# Nanobody mutations against a BrnT family toxin

The target is a BrnT family toxin from the Rhizobium/Agrobacterium group. Its modelled binding site spans a helix end, the strand that follows and nearby surface residues. The binder is a 125-residue nanobody that approaches mainly through CDR1, with contributions from CDR2, CDR3 and the framework.

Target sequence: MKITFDETKRAKTLRERQLDMAHLTIDFFEHATVFEARDDRFMAIGEFDGLAVTVIFKFLGTEAISVISFRRASRKERTWI

Starting nanobody: QVQLVESGGGLVQAGGSLRLACIASGRTVRPKTMAWFRQAPGKEREFVAAIRLISGTTYYGESVKGRFTISRDNAKNTVYLQMNRLKPEDTAVYFCAATYNSDGDVSDPDSYSFWGQGTQVTVSS

Structure prediction before any mutation:
Amino acid sequence: MKITFDETKRAKTLRERQLDMAHLTIDFFEHATVFEARDDRFMAIGEFDGLAVTVIFKFLGTEAISVISFRRASRKERTWI
Amino acid sequence: QVQLVESGGGLVQAGGSLRLACIASGRTVRPKTMAWFRQAPGKEREFVAAIRLISGTTYYGESVKGRFTISRDNAKNTVYLQMNRLKPEDTAVYFCAATYNSDGDVSDPDSYSFWGQGTQVTVSS
């Protein structure tokens, strides 16, 4: 399973939030609480580098995950960790 | 809690094929692993196949490896078991199972907290 993302969005997210999409691993997704969301998207809530985070993603066929958004988890979202 | 519903069972001649489906519903939180087990009369429940829903990693029991294929459809919250080259020995009730735990032996029935009602598969010679 490969993890992919838009490079422009990766750079913006790293600059603005100090979170790097390129450091996400399959292990993060395997241990996160995963919810279905709209438009065939999914939301993973879990721990990353000691931080509570939320990742919006979608599957690209059977071989890849596309990371759409990477941010700190809200107070309500943190209850799932 | 999650509810699992199996379908696709039936009567088939030896050498034939069947495709089972298991739909998970009742929660928006997805399971981590889903699996198929089977039980013939007078026998213990036997591991058939499992799939990790995020990674797509698959596992097979020795008696079905090369003949059965487990797959998933992430959009439909459904897992399939394609059963080819069926033998009379494959006759059993097939159960879908799910766990939200990332750890544990995928082949061990005790790793799974949620079970379907089962679907009968009968293979005649």

All structures and mutation effects here come from computational prediction, not measurement. Numbering is sequential along each chain rather than following an antibody scheme. Mutations are always in the nanobody, and each variant is built on and compared with the working design, the best one so far.

## p.Val29Ile

In CDR1, p.Val29Ile has a roughly neutral influence on predicted binding. Like valine, isoleucine rests against target Thr33, Phe35 and Trp80. This largely hydrophobic patch appears to accept either branched side chain. The starting sequence remains the working design.

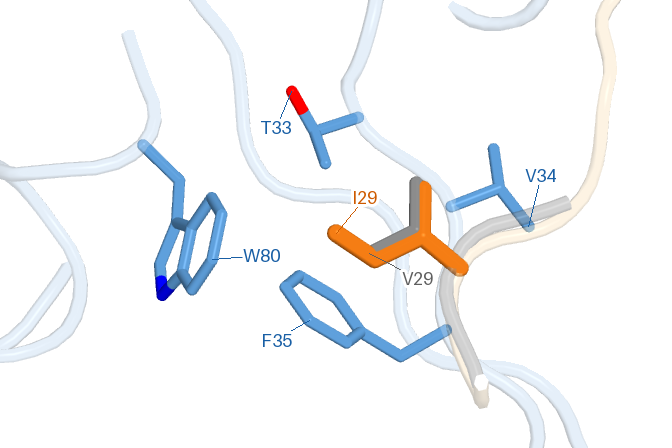
Close-up of p.Val29Ile near target Thr33, Phe35 and Trp80, with the old side chain gray, the new one orange and target residues blue. The close-ups each come from a single predicted structure, whose polar contacts are dashed; the text follows the consensus of the predictions, so the two can differ.

## p.Ile54Ser and p.Ser55Gly

According to the model, p.Ile54Ser with p.Ser55Gly greatly decreases binding, and the nanobody cannot be placed reliably. In the working design's CDR2, Ile54 touches target Val34 and Ser55 hydrogen-bonds to target Glu30. Removing both a hydrophobic group and a hydroxyl may leave the loop too little grip.

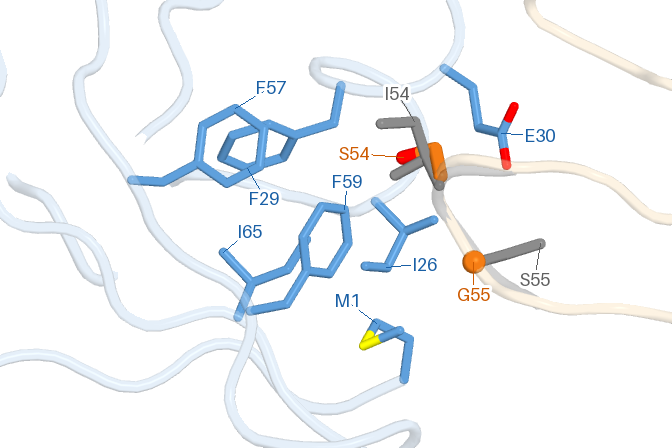
The p.Ile54Ser and p.Ser55Gly variant overlaid on the earlier pose, near target Phe29, Glu30 and Phe59.

## p.Arg52Asp

For p.Arg52Asp, the prediction is a large impairment, with no dependable binding geometry. Arg52 in CDR2 only grazes target Glu30, so direct contact explains little. Replacing a positive charge with a negative one near that glutamate plausibly causes repulsion.

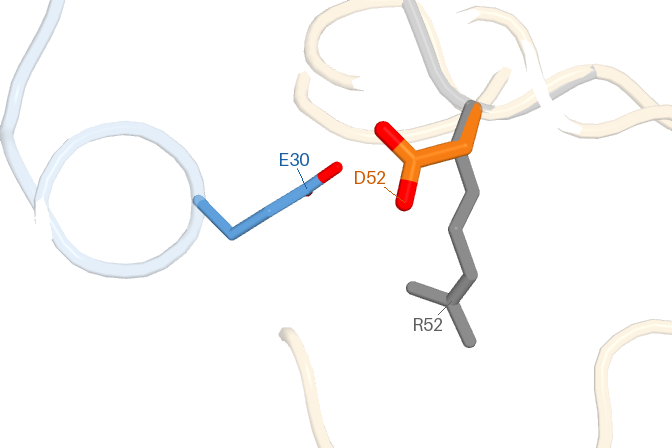
The p.Arg52Asp variant overlaid on the earlier pose, beside target Glu30.

## p.Ser55Leu and p.Ser102Met

Together, p.Ser55Leu and p.Ser102Met are predicted to disfavor binding. Leu55 reaches target Ile26 and keeps its backbone hydrogen bond to target Glu30, but lacks serine's side-chain bond. In CDR3, Met102 leans on Glu30, whereas serine bonded to that residue's backbone and touched target His31. Nanobody Lys32 also loses its bond to target Phe29 and its packing against Glu30, suggesting that the added bulk crowds this region.

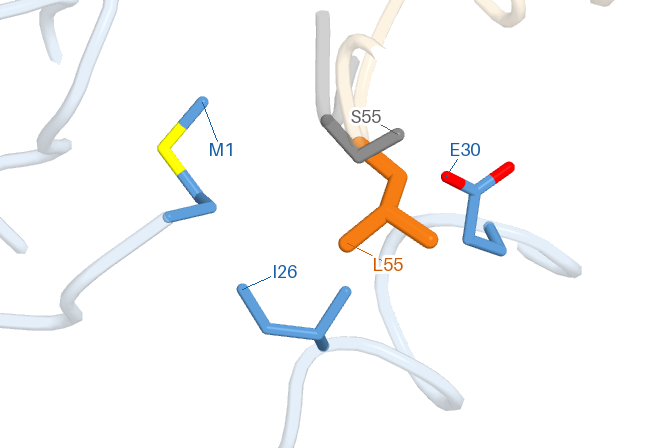
Close-up of p.Ser55Leu with target Met1, Ile26 and Glu30.

## p.Thr28Arg and p.Ser102Gln

The model finds that p.Thr28Arg with p.Ser102Gln leaves binding about the same. Arg28 in CDR1 preserves the backbone pairing with target Glu36, adds a bond to that backbone and touches target Phe35. Gln102 gives up target His31 for more contact with target Glu30. The extra contacts bring no evident benefit, and neither mutation is kept.

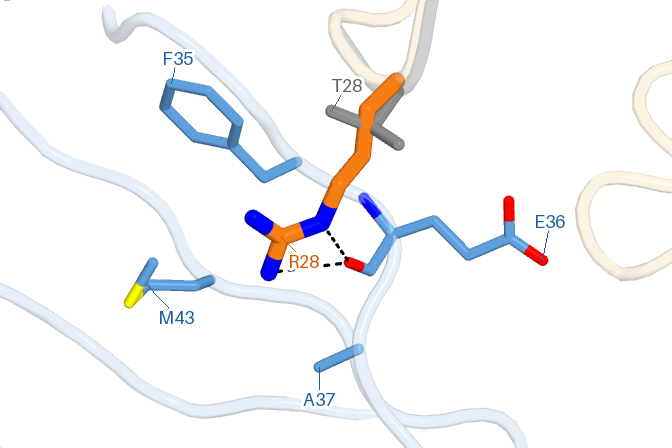
Close-up of p.Thr28Arg with target Phe35, Glu36, Ala37 and Met43.

## p.Arg52Asn and p.Ser102Ala

Combining p.Arg52Asn and p.Ser102Ala gives a probable large impairment, and the modelled placement is uncertain. The pair removes a positive charge near target Glu30 and the hydroxyl that bonds to its backbone. This variant alone cannot tell which loss matters.

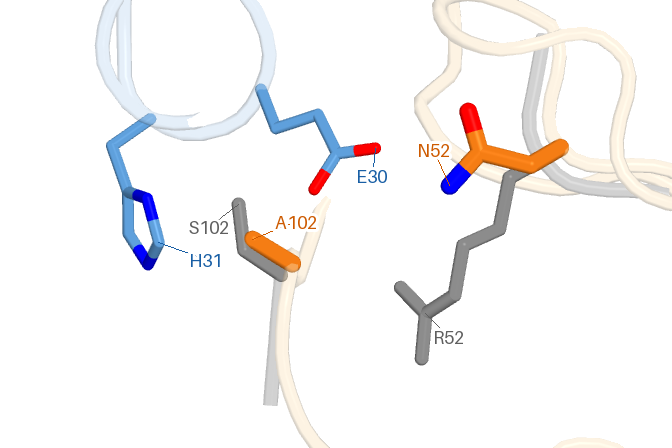
Close-up of p.Arg52Asn and p.Ser102Ala with target Glu30 and His31.

## p.Arg30Val and p.Ile54Arg

In CDR1 and CDR2, p.Arg30Val and p.Ile54Arg strongly disfavor predicted binding, leaving no trustworthy complex. Nanobody Arg30 had paired backbones with target Val34 and lain against target Glu36 and Phe42. Valine has less reach, while Arg54 brings a charge to isoleucine's hydrophobic contact with Val34. Either could be responsible.

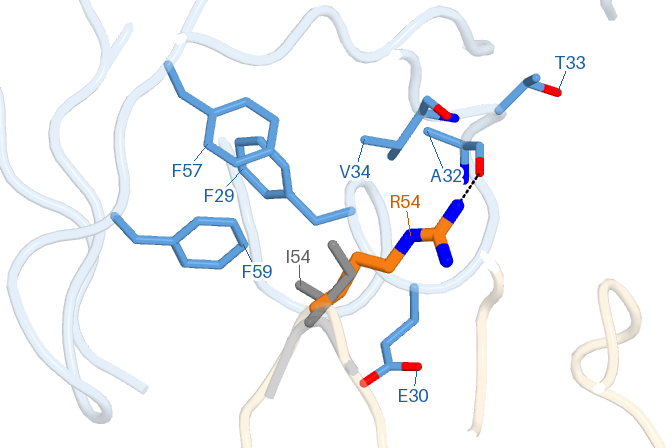
Close-up of p.Ile54Arg with target Phe29, Val34, Phe57 and Phe59.

## p.Ser102Ala

According to the model, p.Ser102Ala alone increases binding. Alanine loses the hydrogen bond to target Glu30's backbone but still touches target His31, and neighboring nanobody Asp103 gains a bond to His31. The hydroxyl thus seems dispensable, which points to p.Arg52Asn as the problem in the earlier pair. This variant becomes the working design.

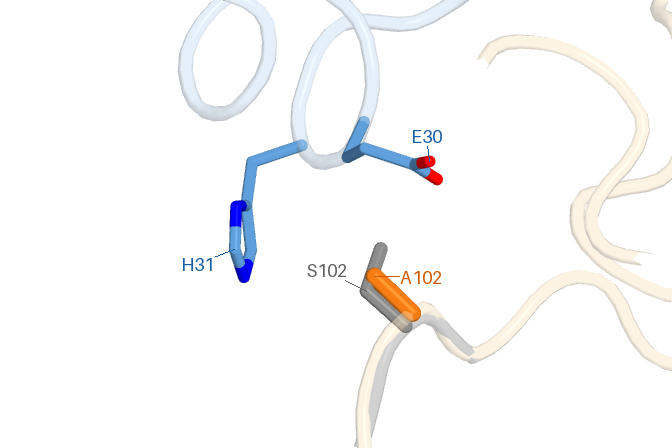
Close-up of p.Ser102Ala with target Glu30 and His31.

## p.Ile54Pro

With p.Ile54Pro, a large impairment is expected, and the model settles on no clear arrangement. Ile54 now lies against target Phe29 as well as Val34. Proline is shorter and constrains the backbone, so it may lose those contacts or distort CDR2.

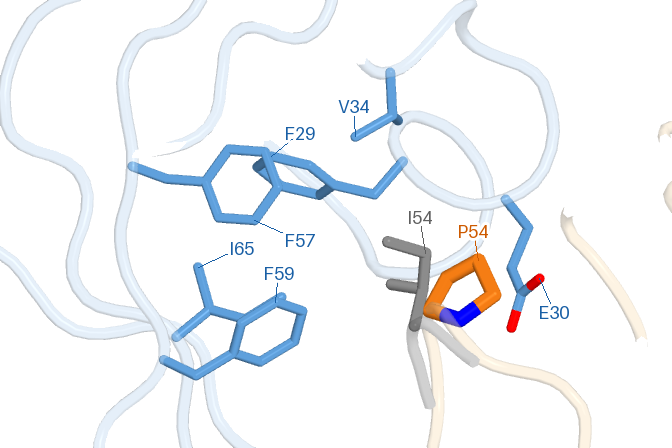
The p.Ile54Pro variant overlaid on the earlier pose, near target Phe29, Val34 and Phe59.

## p.Val29Lys and p.Ile54Pro

The pair p.Val29Lys and p.Ile54Pro heavily disfavors modelled binding, again without a reliable placement. Lysine puts a charge where valine meets target Thr33, Phe35 and Trp80. Proline is already damaging alone, however, so lysine's own effect is unknown.

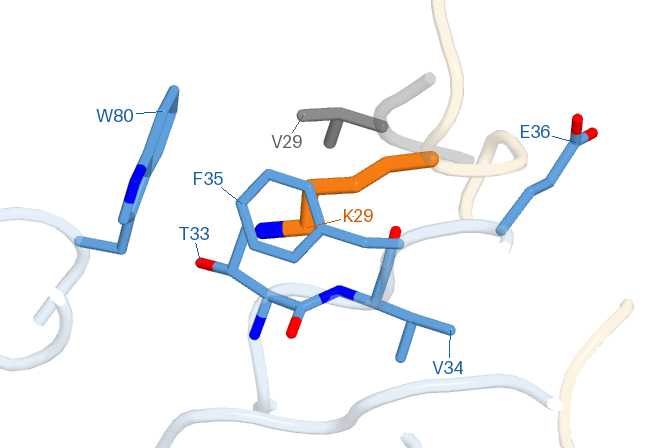
The p.Val29Lys mutation overlaid on the earlier pose, near target Thr33, Phe35 and Trp80.

## p.Lys32His and p.Arg52Gly

In the model, p.Lys32His with p.Arg52Gly sharply decreases binding and leaves the complex ill-defined. Lys32 in CDR1 normally hydrogen-bonds to the backbone of target Phe29, Glu30 and Ala32, and Arg52 rests against Glu30. Carbonyls exposed at a helix end suit a positive amine, which the shorter, mostly neutral histidine probably cannot replace. Losing Arg52 could also account for the result.

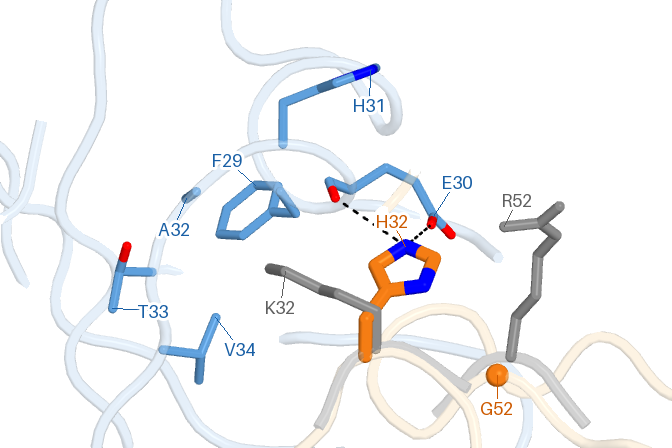
Close-up of p.Lys32His and p.Arg52Gly with target Phe29, Glu30 and Ala32.

## p.Ile54Tyr and p.Ser55Glu

For p.Ile54Tyr plus p.Ser55Glu, the forecast is a large impairment, with no credible docking. Tyrosine may fit poorly in isoleucine's place against target Phe29 and Val34, and glutamate replaces a hydrogen-bond partner of target Glu30 with a like charge.

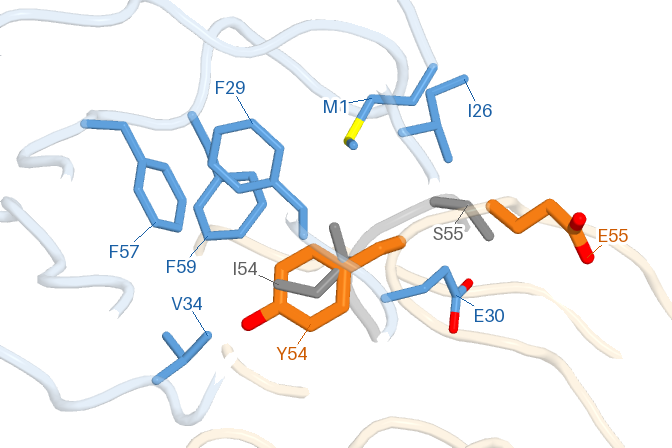
Close-up of p.Ile54Tyr and p.Ser55Glu with target Phe29, Glu30 and Val34.

## p.Arg30Asn and p.Ala102Ser

Together, p.Arg30Asn and p.Ala102Ser strongly disfavor predicted binding. Asn30 keeps the backbone pairing with target Val34 and bonds to target Glu36's backbone, but loses arginine's salt bridge to Glu36 and its packing, including against target Val34 and Phe42. Ser102 regains its bond to target Glu30, while nanobody contacts with target His31 and that of Ile54 with Val34 disappear. The reversion undoes an earlier gain, and reduced hydrophobic coverage may add to the cost.

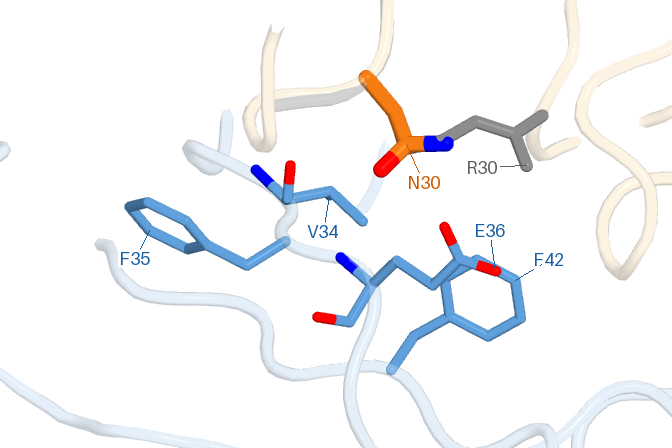
Close-up of p.Arg30Asn with target Val34, Glu36 and Phe42.

## p.Val29Trp and p.Ser55His

According to the model, p.Val29Trp with p.Ser55His greatly decreases binding. Trp29 meets the same target patch as valine, while His55 trades hydrogen bonds to target Glu30 for packing against it and target Ile26. Nanobody Arg52 gains a salt bridge to Glu30, but Asp103 loses its bond to target His31. The lost bonds or the bulky rings may outweigh that bridge.

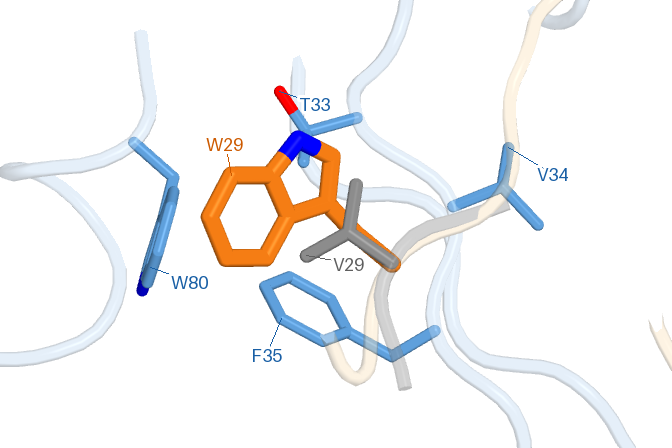
Close-up of p.Val29Trp with target Thr33, Phe35 and Trp80.

## p.Ser55Asp

On its own, p.Ser55Asp is a probable large impairment, with no well-defined complex predicted. Serine's hydroxyl can donate a hydrogen bond to target Glu30, whereas aspartate would be expected to repel it. Because the change is small in size, chemistry is a likelier cause than crowding.

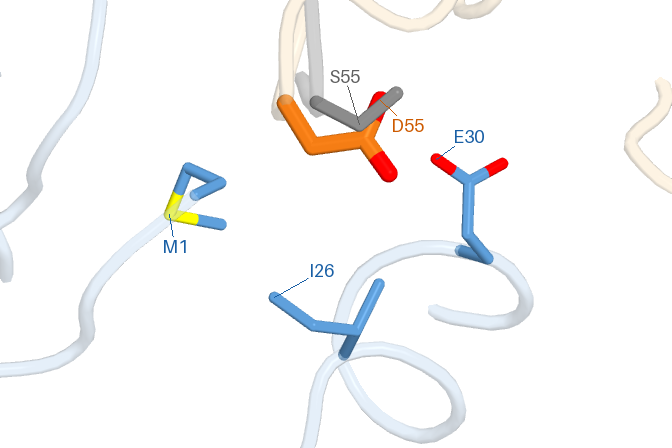
Close-up of p.Ser55Asp with target Met1, Ile26 and Glu30.

## p.Val29Ile and p.Arg30Leu

Within CDR1, p.Val29Ile and p.Arg30Leu favor predicted binding. Ile29 retains valine's contacts. Leu30 keeps its backbone pairing and packing with target Val34, although the salt bridge to target Glu36 and the contact with Phe42 go. Framework residues Asn74 and Ala75 newly touch target Phe42 and Asp40, respectively, while nanobody Asp103 lets go of target His31.

Since p.Val29Ile was neutral earlier, leucine is the likelier contributor, perhaps by letting the framework settle closer. Both mutations enter the working design.

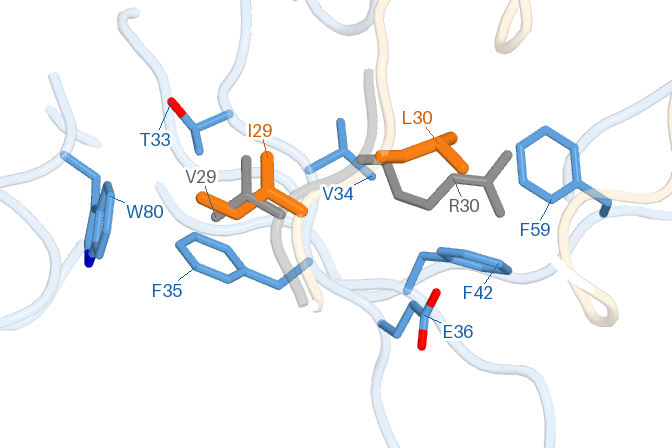
Close-up of p.Val29Ile and p.Arg30Leu with target Val34, Phe35, Phe42 and Trp80.

## p.Ala102Pro and p.Asp108Ser

The model indicates that p.Ala102Pro with p.Asp108Ser increases binding. Proline touches target His31 as alanine did, and neither residue at nanobody position 108 makes lasting contact, so the contacts do not explain the gain. Proline may stiffen CDR3, or removing a negative charge may suit this acidic site. Both are carried forward.

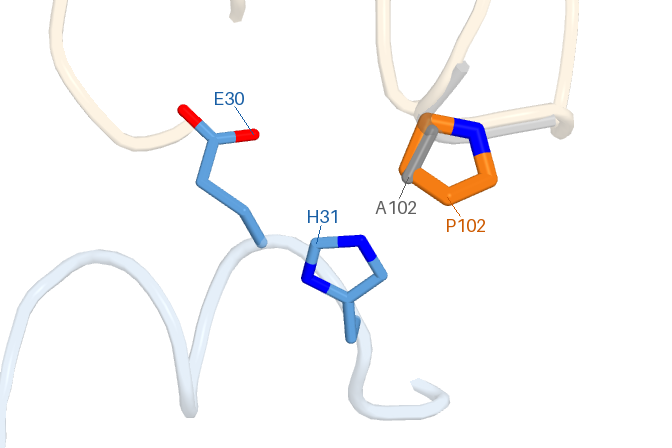
Close-up of p.Ala102Pro with target Glu30 and His31.

## p.Lys32Arg

For p.Lys32Arg, the prediction is an impairment. Arginine still bonds to the backbone of target Glu30 and Ala32, but loses the bond to target Phe29 and the packing against Glu30. Nanobody Pro102 leaves target His31, although Ser55 regains a backbone bond to Glu30. With charge conserved, lysine's compact tip seems the better fit.

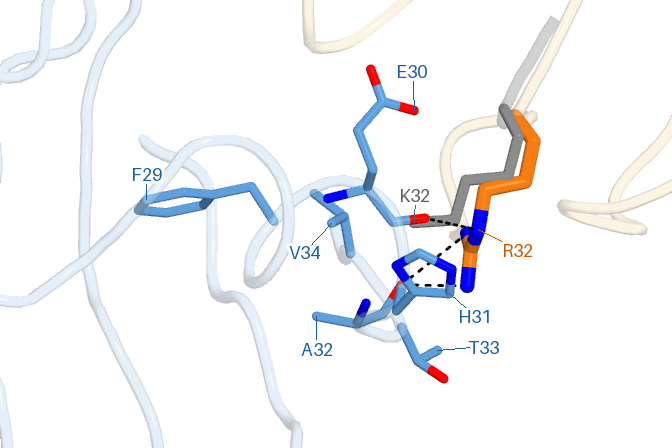
Close-up of p.Lys32Arg with target Phe29, Glu30, His31 and Ala32.

## p.Thr28Glu and p.Leu30Phe

In CDR1, p.Thr28Glu and p.Leu30Phe disfavor modelled binding. Glu28 touches target Phe35 but loses the backbone pairing with target Glu36, possibly through charge repulsion. Phe30 reproduces leucine's contacts, which now include target Phe42 as well as Val34, and nanobody Ser55 regains its backbone bond to target Glu30. The lost pairing is a plausible cause, though neither mutation is tested alone.

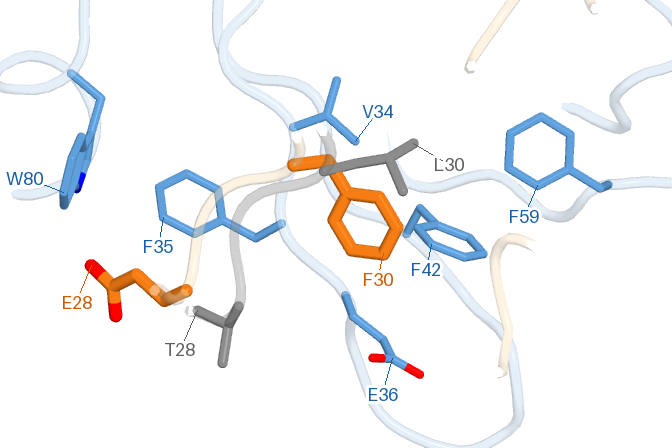
Close-up of p.Thr28Glu and p.Leu30Phe with target Val34, Phe35, Glu36 and Phe42.

## Resulting design

The best design carries p.Val29Ile, p.Arg30Leu, p.Ser102Pro and p.Asp108Ser. It is predicted to bind far better than the starting nanobody, and its interface is modelled with confidence.

Final sequence: QVQLVESGGGLVQAGGSLRLACIASGRTILPKTMAWFRQAPGKEREFVAAIRLISGTTYYGESVKGRFTISRDNAKNTVYLQMNRLKPEDTAVYFCAATYNPDGDVSSPDSYSFWGQGTQVTVSS

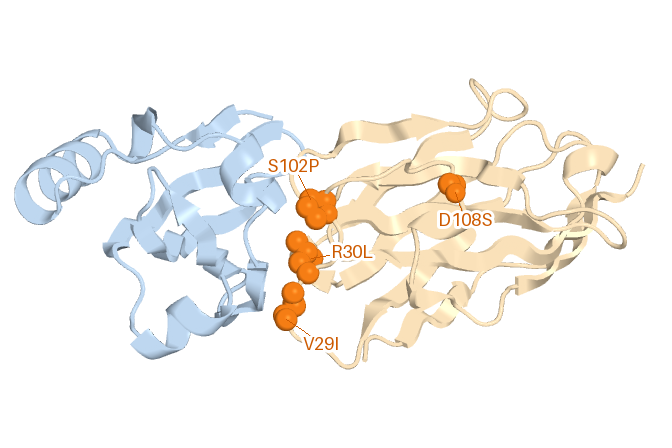
The final complex, with the target pale blue, the nanobody pale orange and side chains that differ from the start as orange spheres.

## What the target wants

The predictions favor a CDR1 whose backbone at positions 28 and 30 pairs with target Glu36 and Val34. Position 29 suits valine or isoleucine against target Thr33, Phe35 and Trp80, and position 30 suits leucine over target Val34 and Phe42. Framework residues Asn74, Ala75 and Asn77 extend the modelled interface, though none is varied here.

Around the target's helix end, the model prefers nanobody Lys32 for the backbone carbonyls, Arg52 and Ser55 beside target Glu30, and Ile54 against target Phe29 and Val34. Position 102 does best with a small nonpolar residue, alanine or proline, against target His31.

The predictions argue most clearly against aspartate at nanobody positions 52 or 55, proline at 54 and arginine at 32. Bulky residues at 55 and glutamate at 28 also look unfavorable, although they appear only alongside other mutations.